The target is a ferredoxin from Gammaproteobacteria: MTHHSAEHRSPEMNECIDNCTRCHAICLETISYCLSKGGKHAEPSHIALMSVCADICATSADAMLRGAEVHQYTCGACAEVCRKCADHCASMGEDAEMQRCADICRRCADTCARMAA

We start from this 71-residue minibinder: SDARLAALARYFVEDFLKSGNADDFADGLSESEFIKVLEAALEQYKGDEDENFRMILEAMLKVARKKKAKS

Predicted structure:
Amino acid sequence: MTHHSAEHRSPEMNECIDNCTRCHAICLETISYCLSKGGKHAEPSHIALMSVCADICATSADAMLRGAEVHQYTCGACAEVCRKCADHCASMGEDAEMQRCADICRRCADTCARMAA
Amino acid sequence: SDARLAALARYFVEDFLKSGNADDFADGLSESEFIKVLEAALEQYKGDEDENFRMILEAMLKVARKKKAKS
Repeated sequence: MTHHSAEHRSPEMNECIDNCTRCHAICLETISYCLSKGGKHAEPSHIALMSVCADICATSADAMLRGAEVHQYTCGACAEVCRKCADHCASMGEDAEMQRCADICRRCADTCARMAA
Repeated sequence: SDARLAALARYFVEDFLKSGNADDFADGLSESEFIKVLEAALEQYKGDEDENFRMILEAMLKVARKKKAKS
């Protein structure tokens, strides 16, 4: 099946979709990692923040893929949530999995902020 | 009407945010109408059951109000 929607979306929106898709997946993987690790990594507020981040990322990607104008609002929310998630993950000290999650959340927040502008 | 806004709010949360099976109903809403839909949705989710989606709704409402104030 030929898909013409990607050809009609801006490169910037396609990058945002990719970042949201990756951020969603990485947040889910990081939740599993944090629950296994325990301690402050498994703190309910931390797990909840990553969960919200994963949800809004998936919703935003879906909205952009469907061409729904509501993406402006979901991307705005995604930018705010992902920035908070990145900051919290980065605050967990030297942990490669936390830095991986922080990095993608920051990239997602940046592209989402541009889509919401 | 308030009844229509309540129905749209329920549909938006249940079908768009929770299941991802949105249709185009939001495309016909003005910024003011969408803000009212978000406010109605937050009223329905005042309990603790869906704290994650309440956080998302609050963030979306903040964005929508900012956009309206700039226009």

The site is a largely helical face of the target, with Val52, Ile56, Val70 and Tyr73 offering nonpolar surface and Asp62, Arg66, Glu69 and Glu80 supplying charge. The starting binder meets it mainly through helix 3. All structures and binding effects here are computed, and would need experiments to confirm them.

At each step we edit the best design so far, which we call the parent.

## Step 1: Glu31 to Pro

Relative to the parent, Glu31 to Pro is predicted to strengthen the association. Old and new side chains both just graze the target's Tyr73, while the binder's Met60 gains contact with the target's Ala77. Proline restricts the backbone and may steady helix 2. We keep it.

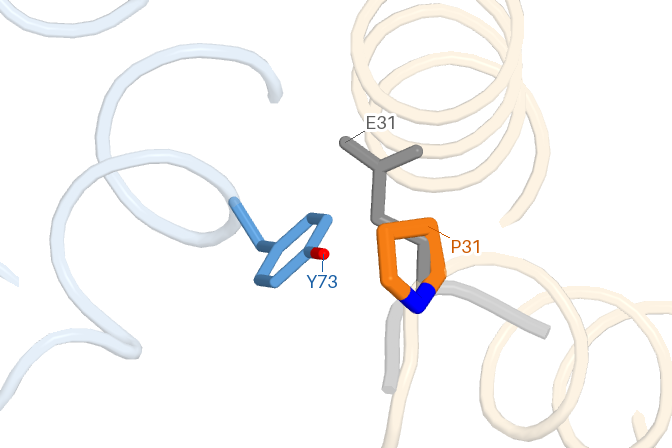
Glu31 to Pro near the target's Tyr73, with the old side chain gray, the new one orange and target residues blue. Throughout, dashed lines are the polar contacts of just the one model drawn; the discussion ignores those that don't recur across predictions.

## Step 2: Met60 to Ala, Val63 to Leu

So here's the deal with Met60 to Ala plus Val63 to Leu: predicted binding is far worse. In the parent, both helix 3 residues rest on the target's Tyr73, and Met60 also reaches its Thr74 and Ala77. The variant has no reliable docked arrangement. Alanine may leave a hollow, or leucine may crowd the fit; we cannot separate the two. The parent stays.

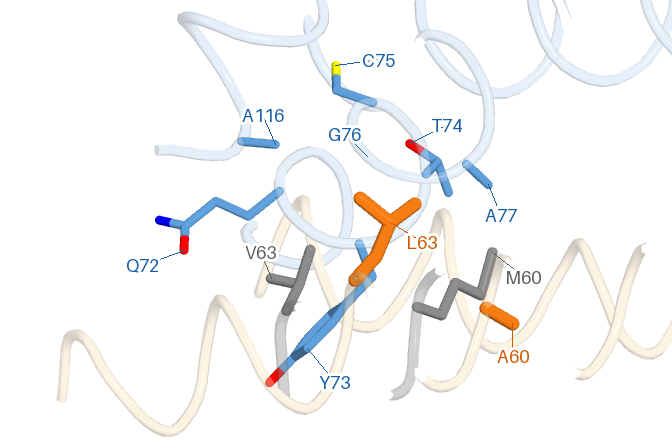
Met60 to Ala and Val63 to Leu, laid onto the parent's pose, with target residues including Tyr73, Thr74, Gly76 and Ala77.

## Step 3: Ala9 to Gly, Phe53 to Ile

Ala9 to Gly with Phe53 to Ile makes predicted binding stronger. Neither position, in helices 1 and 3 respectively, holds a steady contact before or after. The binder's Asp27 now meets the target's Ala68, but that hardly explains the gain. Both edits go forward.

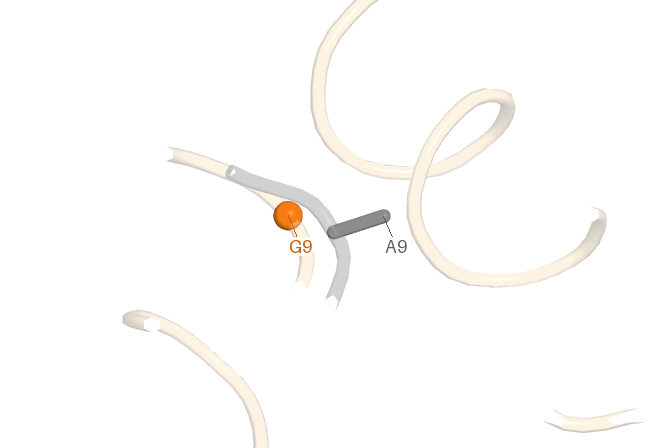
Ala9 to Gly, with no target residue close enough to draw.

## Step 4: Asn21 to Met, Ile56 to Val

According to the structural model, Asn21 to Met with Ile56 to Val leaves binding about the same. In helix 3, the shorter valine keeps the target's Ala77 but loses its Val52 and Ile56. In the loop, methionine brushes the target's Asp62 and Arg66, where asparagine had no steady contact, and the binder's Ala22 backbone gains a hydrogen bond to that Asp62. Gains and losses may cancel. We keep neither edit.

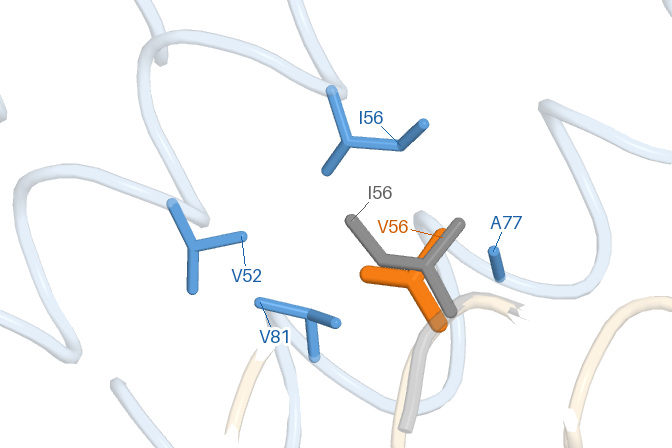
Ile56 to Val beside the target's Val52, Ile56, Ala77 and Val81.

## Step 5: Asp23 to Val, Lys36 to Glu

Basically, Asp23 to Val with Lys36 to Glu pushes predicted binding upward. The loop aspartate hardly reached the target's Ala68; valine settles against its Ala63, Arg66 and Ala68. The backbones of the binder's Gly20 and Gly28 gain hydrogen bonds to the target's Arg66 and Glu69, respectively, though the binder's Ala22 and Asp27 lose some packing.

A nonpolar side chain suits two alanines and an arginine's hydrocarbon stem. Position 36, in helix 2, makes no steady contact, so valine is the likelier contributor, but it is not tested alone. Both go forward.

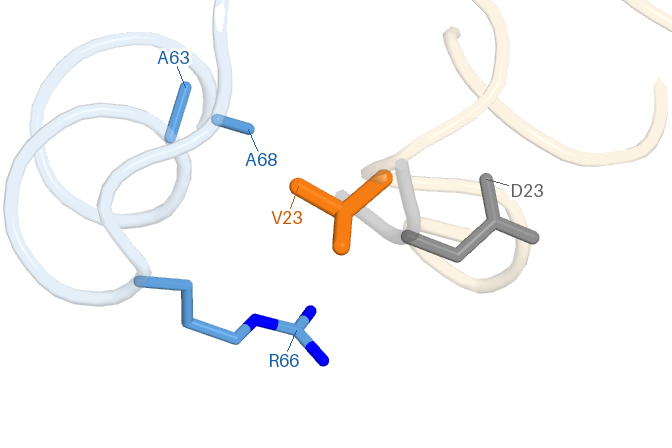
Asp23 to Val with the target's Ala63, Arg66 and Ala68.

## Step 6: Asp50 to Asn

Compared with the parent, Asp50 to Asn strengthens the modelled association. Neither version of this loop residue touches the target consistently, so contacts offer no explanation. Removing a negative charge might help indirectly. We keep it.

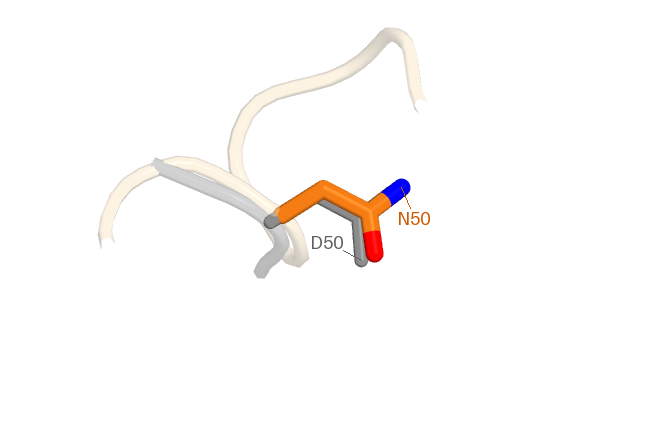
Asp50 to Asn, with no target residue within drawing range.

## Step 7: Val23 to Ile

Here's the deal with Val23 to Ile: it is expected to bind about the same. Isoleucine retains the target's Ala63 and Arg66 but loses its Ala68. The patch apparently accepts either branched side chain without rewarding the extra carbon. Valine stays.

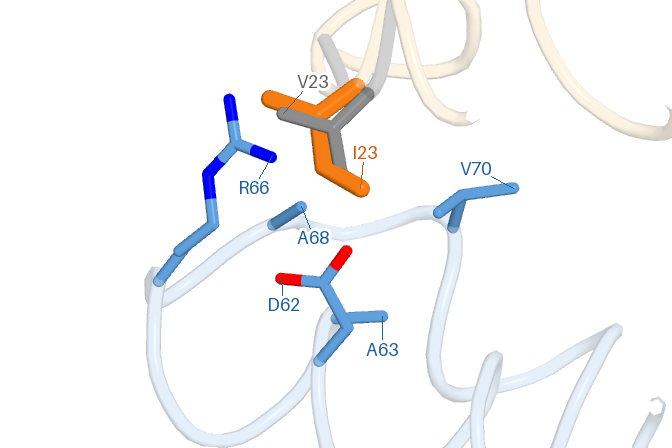
Val23 to Ile among the target's Asp62, Ala63, Arg66, Ala68 and Val70.

## Step 8: Lys62 to Asn

Lys62 to Asn makes computed binding weaker. From helix 3, lysine forms a salt bridge with the target's Glu80. Asparagine still offers a hydrogen bond, but it is neutral, and the lost charge attraction probably accounts for the drop. Lysine stays.

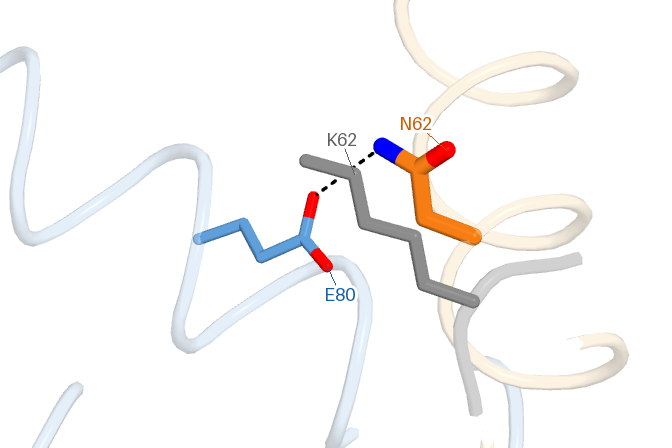
Lys62 to Asn beside the target's Glu80.

## Step 9: Lys62 to Arg, Lys67 to Pro

In the structural model, Lys62 to Arg with Lys67 to Pro decreases binding. Arginine preserves the salt bridge to the target's Glu80. Lys67 was packing against the target's Gln72 and Tyr73 and hydrogen bonding to its Gln72 and Ala116 backbone. Proline loses all of that and may also distort helix 3, making it the likelier cause. New backbone hydrogen bonds from helix 1 to the target's Thr59 come with lost loop contacts. We drop both edits.

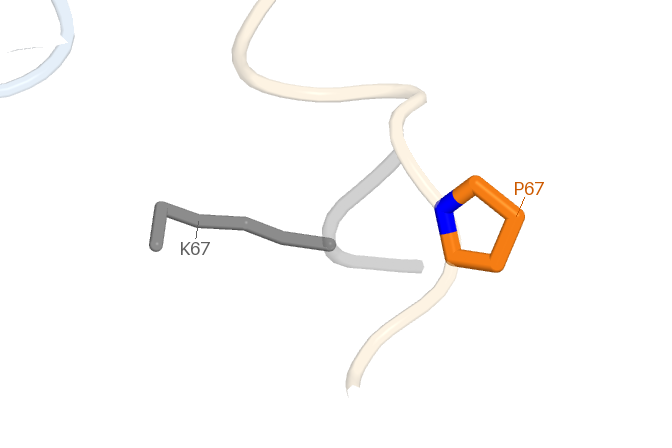
Lys67 to Pro, with the old binder laid onto the new pose and no target residue near enough to draw.

## Step 10: Asp24 to Glu, Asn52 to Asp

Basically, Asp24 to Glu with Asn52 to Asp moves predicted binding nowhere much. Loop position 24 keeps its charge and still lacks a steady contact. In helix 3, aspartate sits against the target's Val52 just as the similarly shaped asparagine did. The parent stays.

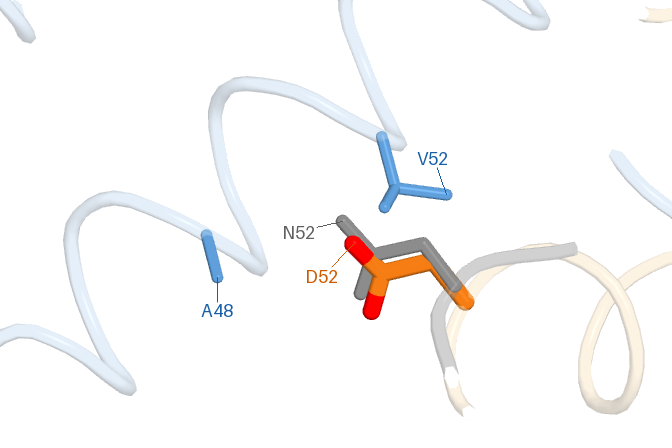
Asn52 to Asp near the target's Ala48 and Val52.

## Step 11: Ile56 to Val, Lys67 to His

Relative to the parent, Ile56 to Val with Lys67 to His weakens the predicted association. Valine gives up the target's Val52 and Ile56, touching its Ala77 instead. Histidine retains lysine's hydrogen bonds but no longer lies against the target's Tyr73. The loop's contacts shift too, with the binder's Gly20 losing its bond to the target's Arg66. Either edit could contribute, and neither is kept.

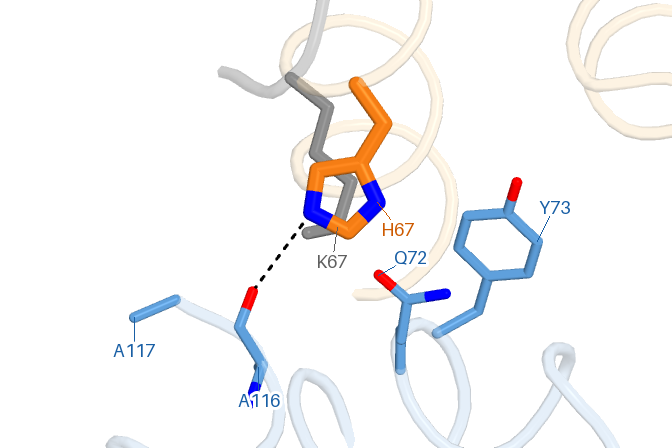
Lys67 to His with the target's Gln72, Tyr73, Ala116 and Ala117.

## Step 12: Asn52 to Asp, Lys62 to Arg

So here's the deal with Asn52 to Asp plus Lys62 to Arg: it is predicted to bind better. Both positions keep their target partners, Val52 and Glu80 respectively, and the binder's Phe12 gains packing on the target's Val70. Arginine's broad charged group may pair better with glutamate, but we have seen each edit only in combination, so neither gets sole credit. Both go forward.

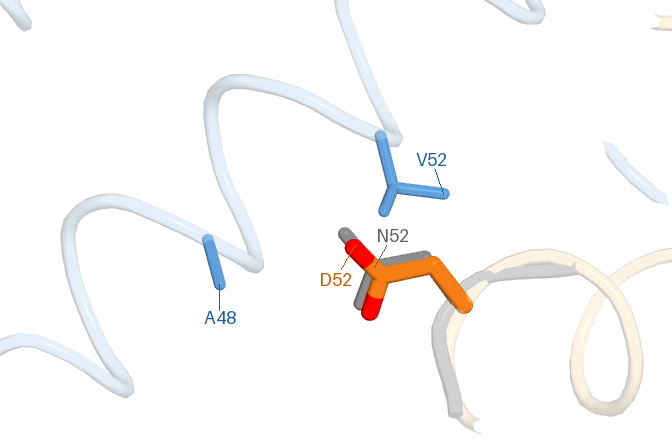
Asn52 to Asp, shown with the target's Ala48 and Val52.

## Step 13: Gly20 to Ser

Gly20 to Ser makes predicted binding much weaker. This loop glycine lies lightly against the target's Asp62 and Arg66; with serine, no dependable bound structure emerges. The loop may need a backbone shape that favors glycine, or lack room for a side chain. Glycine stays.

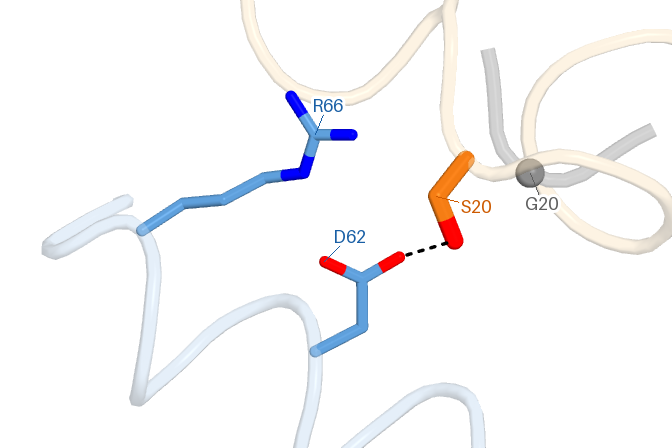
Gly20 to Ser near the target's Asp62 and Arg66.

## Step 14: Lys67 to His

According to the model, Lys67 to His on its own sharply decreases binding. Histidine keeps the target's Gln72 and hydrogen bonds to its Tyr73, but loses the packing on that ring and the bonds to the target's Ala116 and Ala117 backbone. The binder's Phe12, Val23 and Ala26 also lose contacts, while helix 1 gains bonds to the target's Thr59. Lysine's long stem and charged tip seem to fit best here, and it stays.

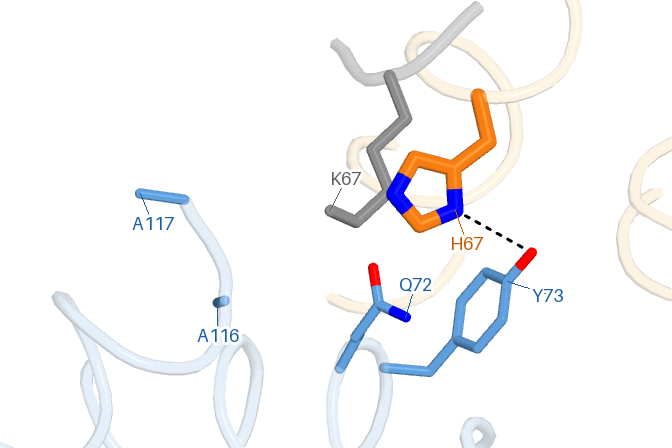
Lys67 to His beside the target's Gln72, Tyr73, Ala116 and Ala117.

## Step 15: Asn21 to Met

Basically, Asn21 to Met pushes predicted binding downward. Methionine adds only a glancing touch on the target's Arg66. Meanwhile, the binder's Phe12 leaves the target's Val70, and its Lys67 loses the bond to the target's Ala117. This edit was part of a neutral pair in step 4, so its effect may depend on context. Asparagine stays.

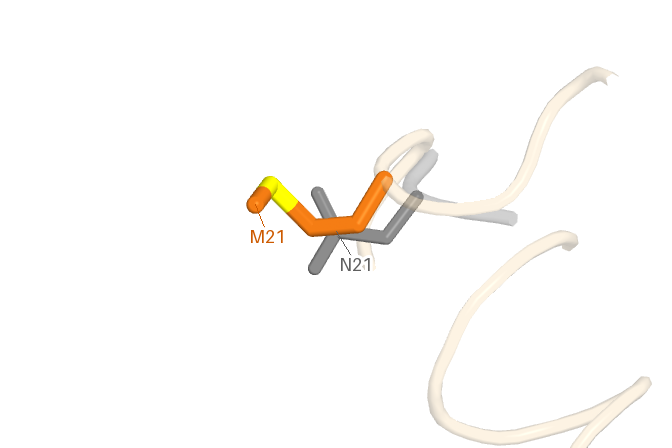
Asn21 to Met, with no target residue close enough to show.

## Step 16: Ser19 to Gly

Against the parent, Ser19 to Gly greatly weakens the modelled association. Serine, in helix 1, has no steady contact, while glycine skims the target's Thr59 and Asp62. The binder's Asp24 gains a salt bridge to the target's Arg66, but its Phe12 and Val23 lose the target's Val70 and Ala68, respectively. Glycine may loosen the helix and shift the adjoining loop. Serine stays.

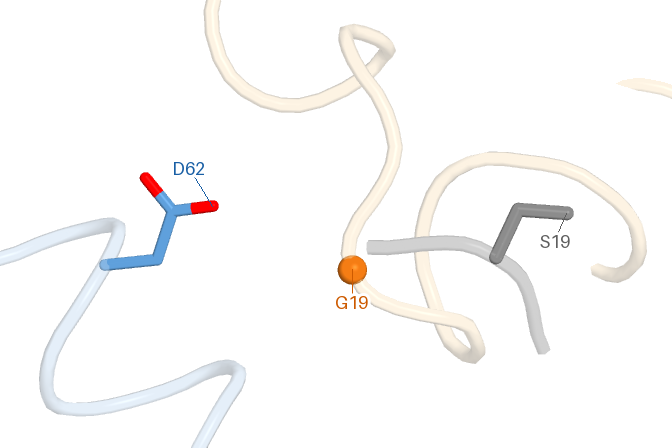
Ser19 to Gly near the target's Asp62, with the old binder laid onto the new pose.

## What this target wants

The best design comes from step 12: SDARLAALGRYFVEDFLKSGNAVDFADGLSPSEFIEVLEAALEQYKGDENEDIRMILEAMLRVARKKKAKS

It carries Ala9 to Gly, Asp23 to Val, Glu31 to Pro, Lys36 to Glu, Asp50 to Asn, Asn52 to Asp, Phe53 to Ile and Lys62 to Arg. It is predicted to bind far better than the start, with a confidently modelled interface.

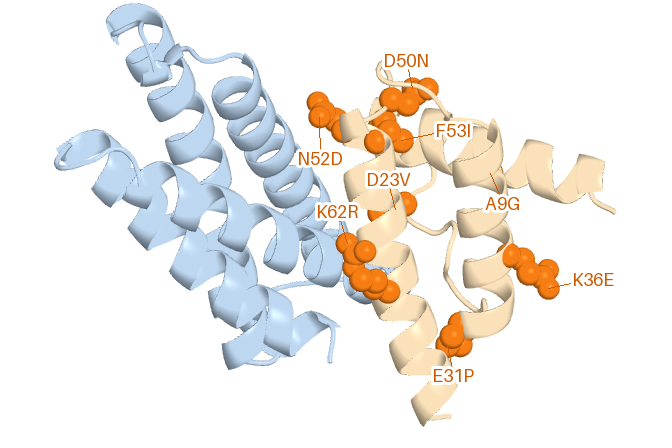
The final complex, with the target pale blue, the binder pale orange and side chains that differ from the start as orange spheres.

The predictions favor a nonpolar center. The binder's Met60 and Val63 cover the target's Tyr73, joined by its own Phe34 and Ala64, which were never edited. The binder's Ile56 meets the target's Val52 and Ile56, and its Phe12 and Phe16 rest on the target's Val70. Binder position 23 suits a branched nonpolar residue, valine or isoleucine, against the target's Ala63 and Arg66.

Around that center, the predictions favor long, positive side chains: arginine or lysine at binder position 62 for the target's Glu80, and lysine at 67 for the target's Gln72, Tyr73 and terminal backbone.

They argue against asparagine at binder position 62, histidine or proline at 67, and the Ala60 and Leu63 pairing. They also favor leaving the binder's Ser19, Gly20 and Asn21 alone: these residues make little direct contact, yet the single edit tried at each lowers predicted binding.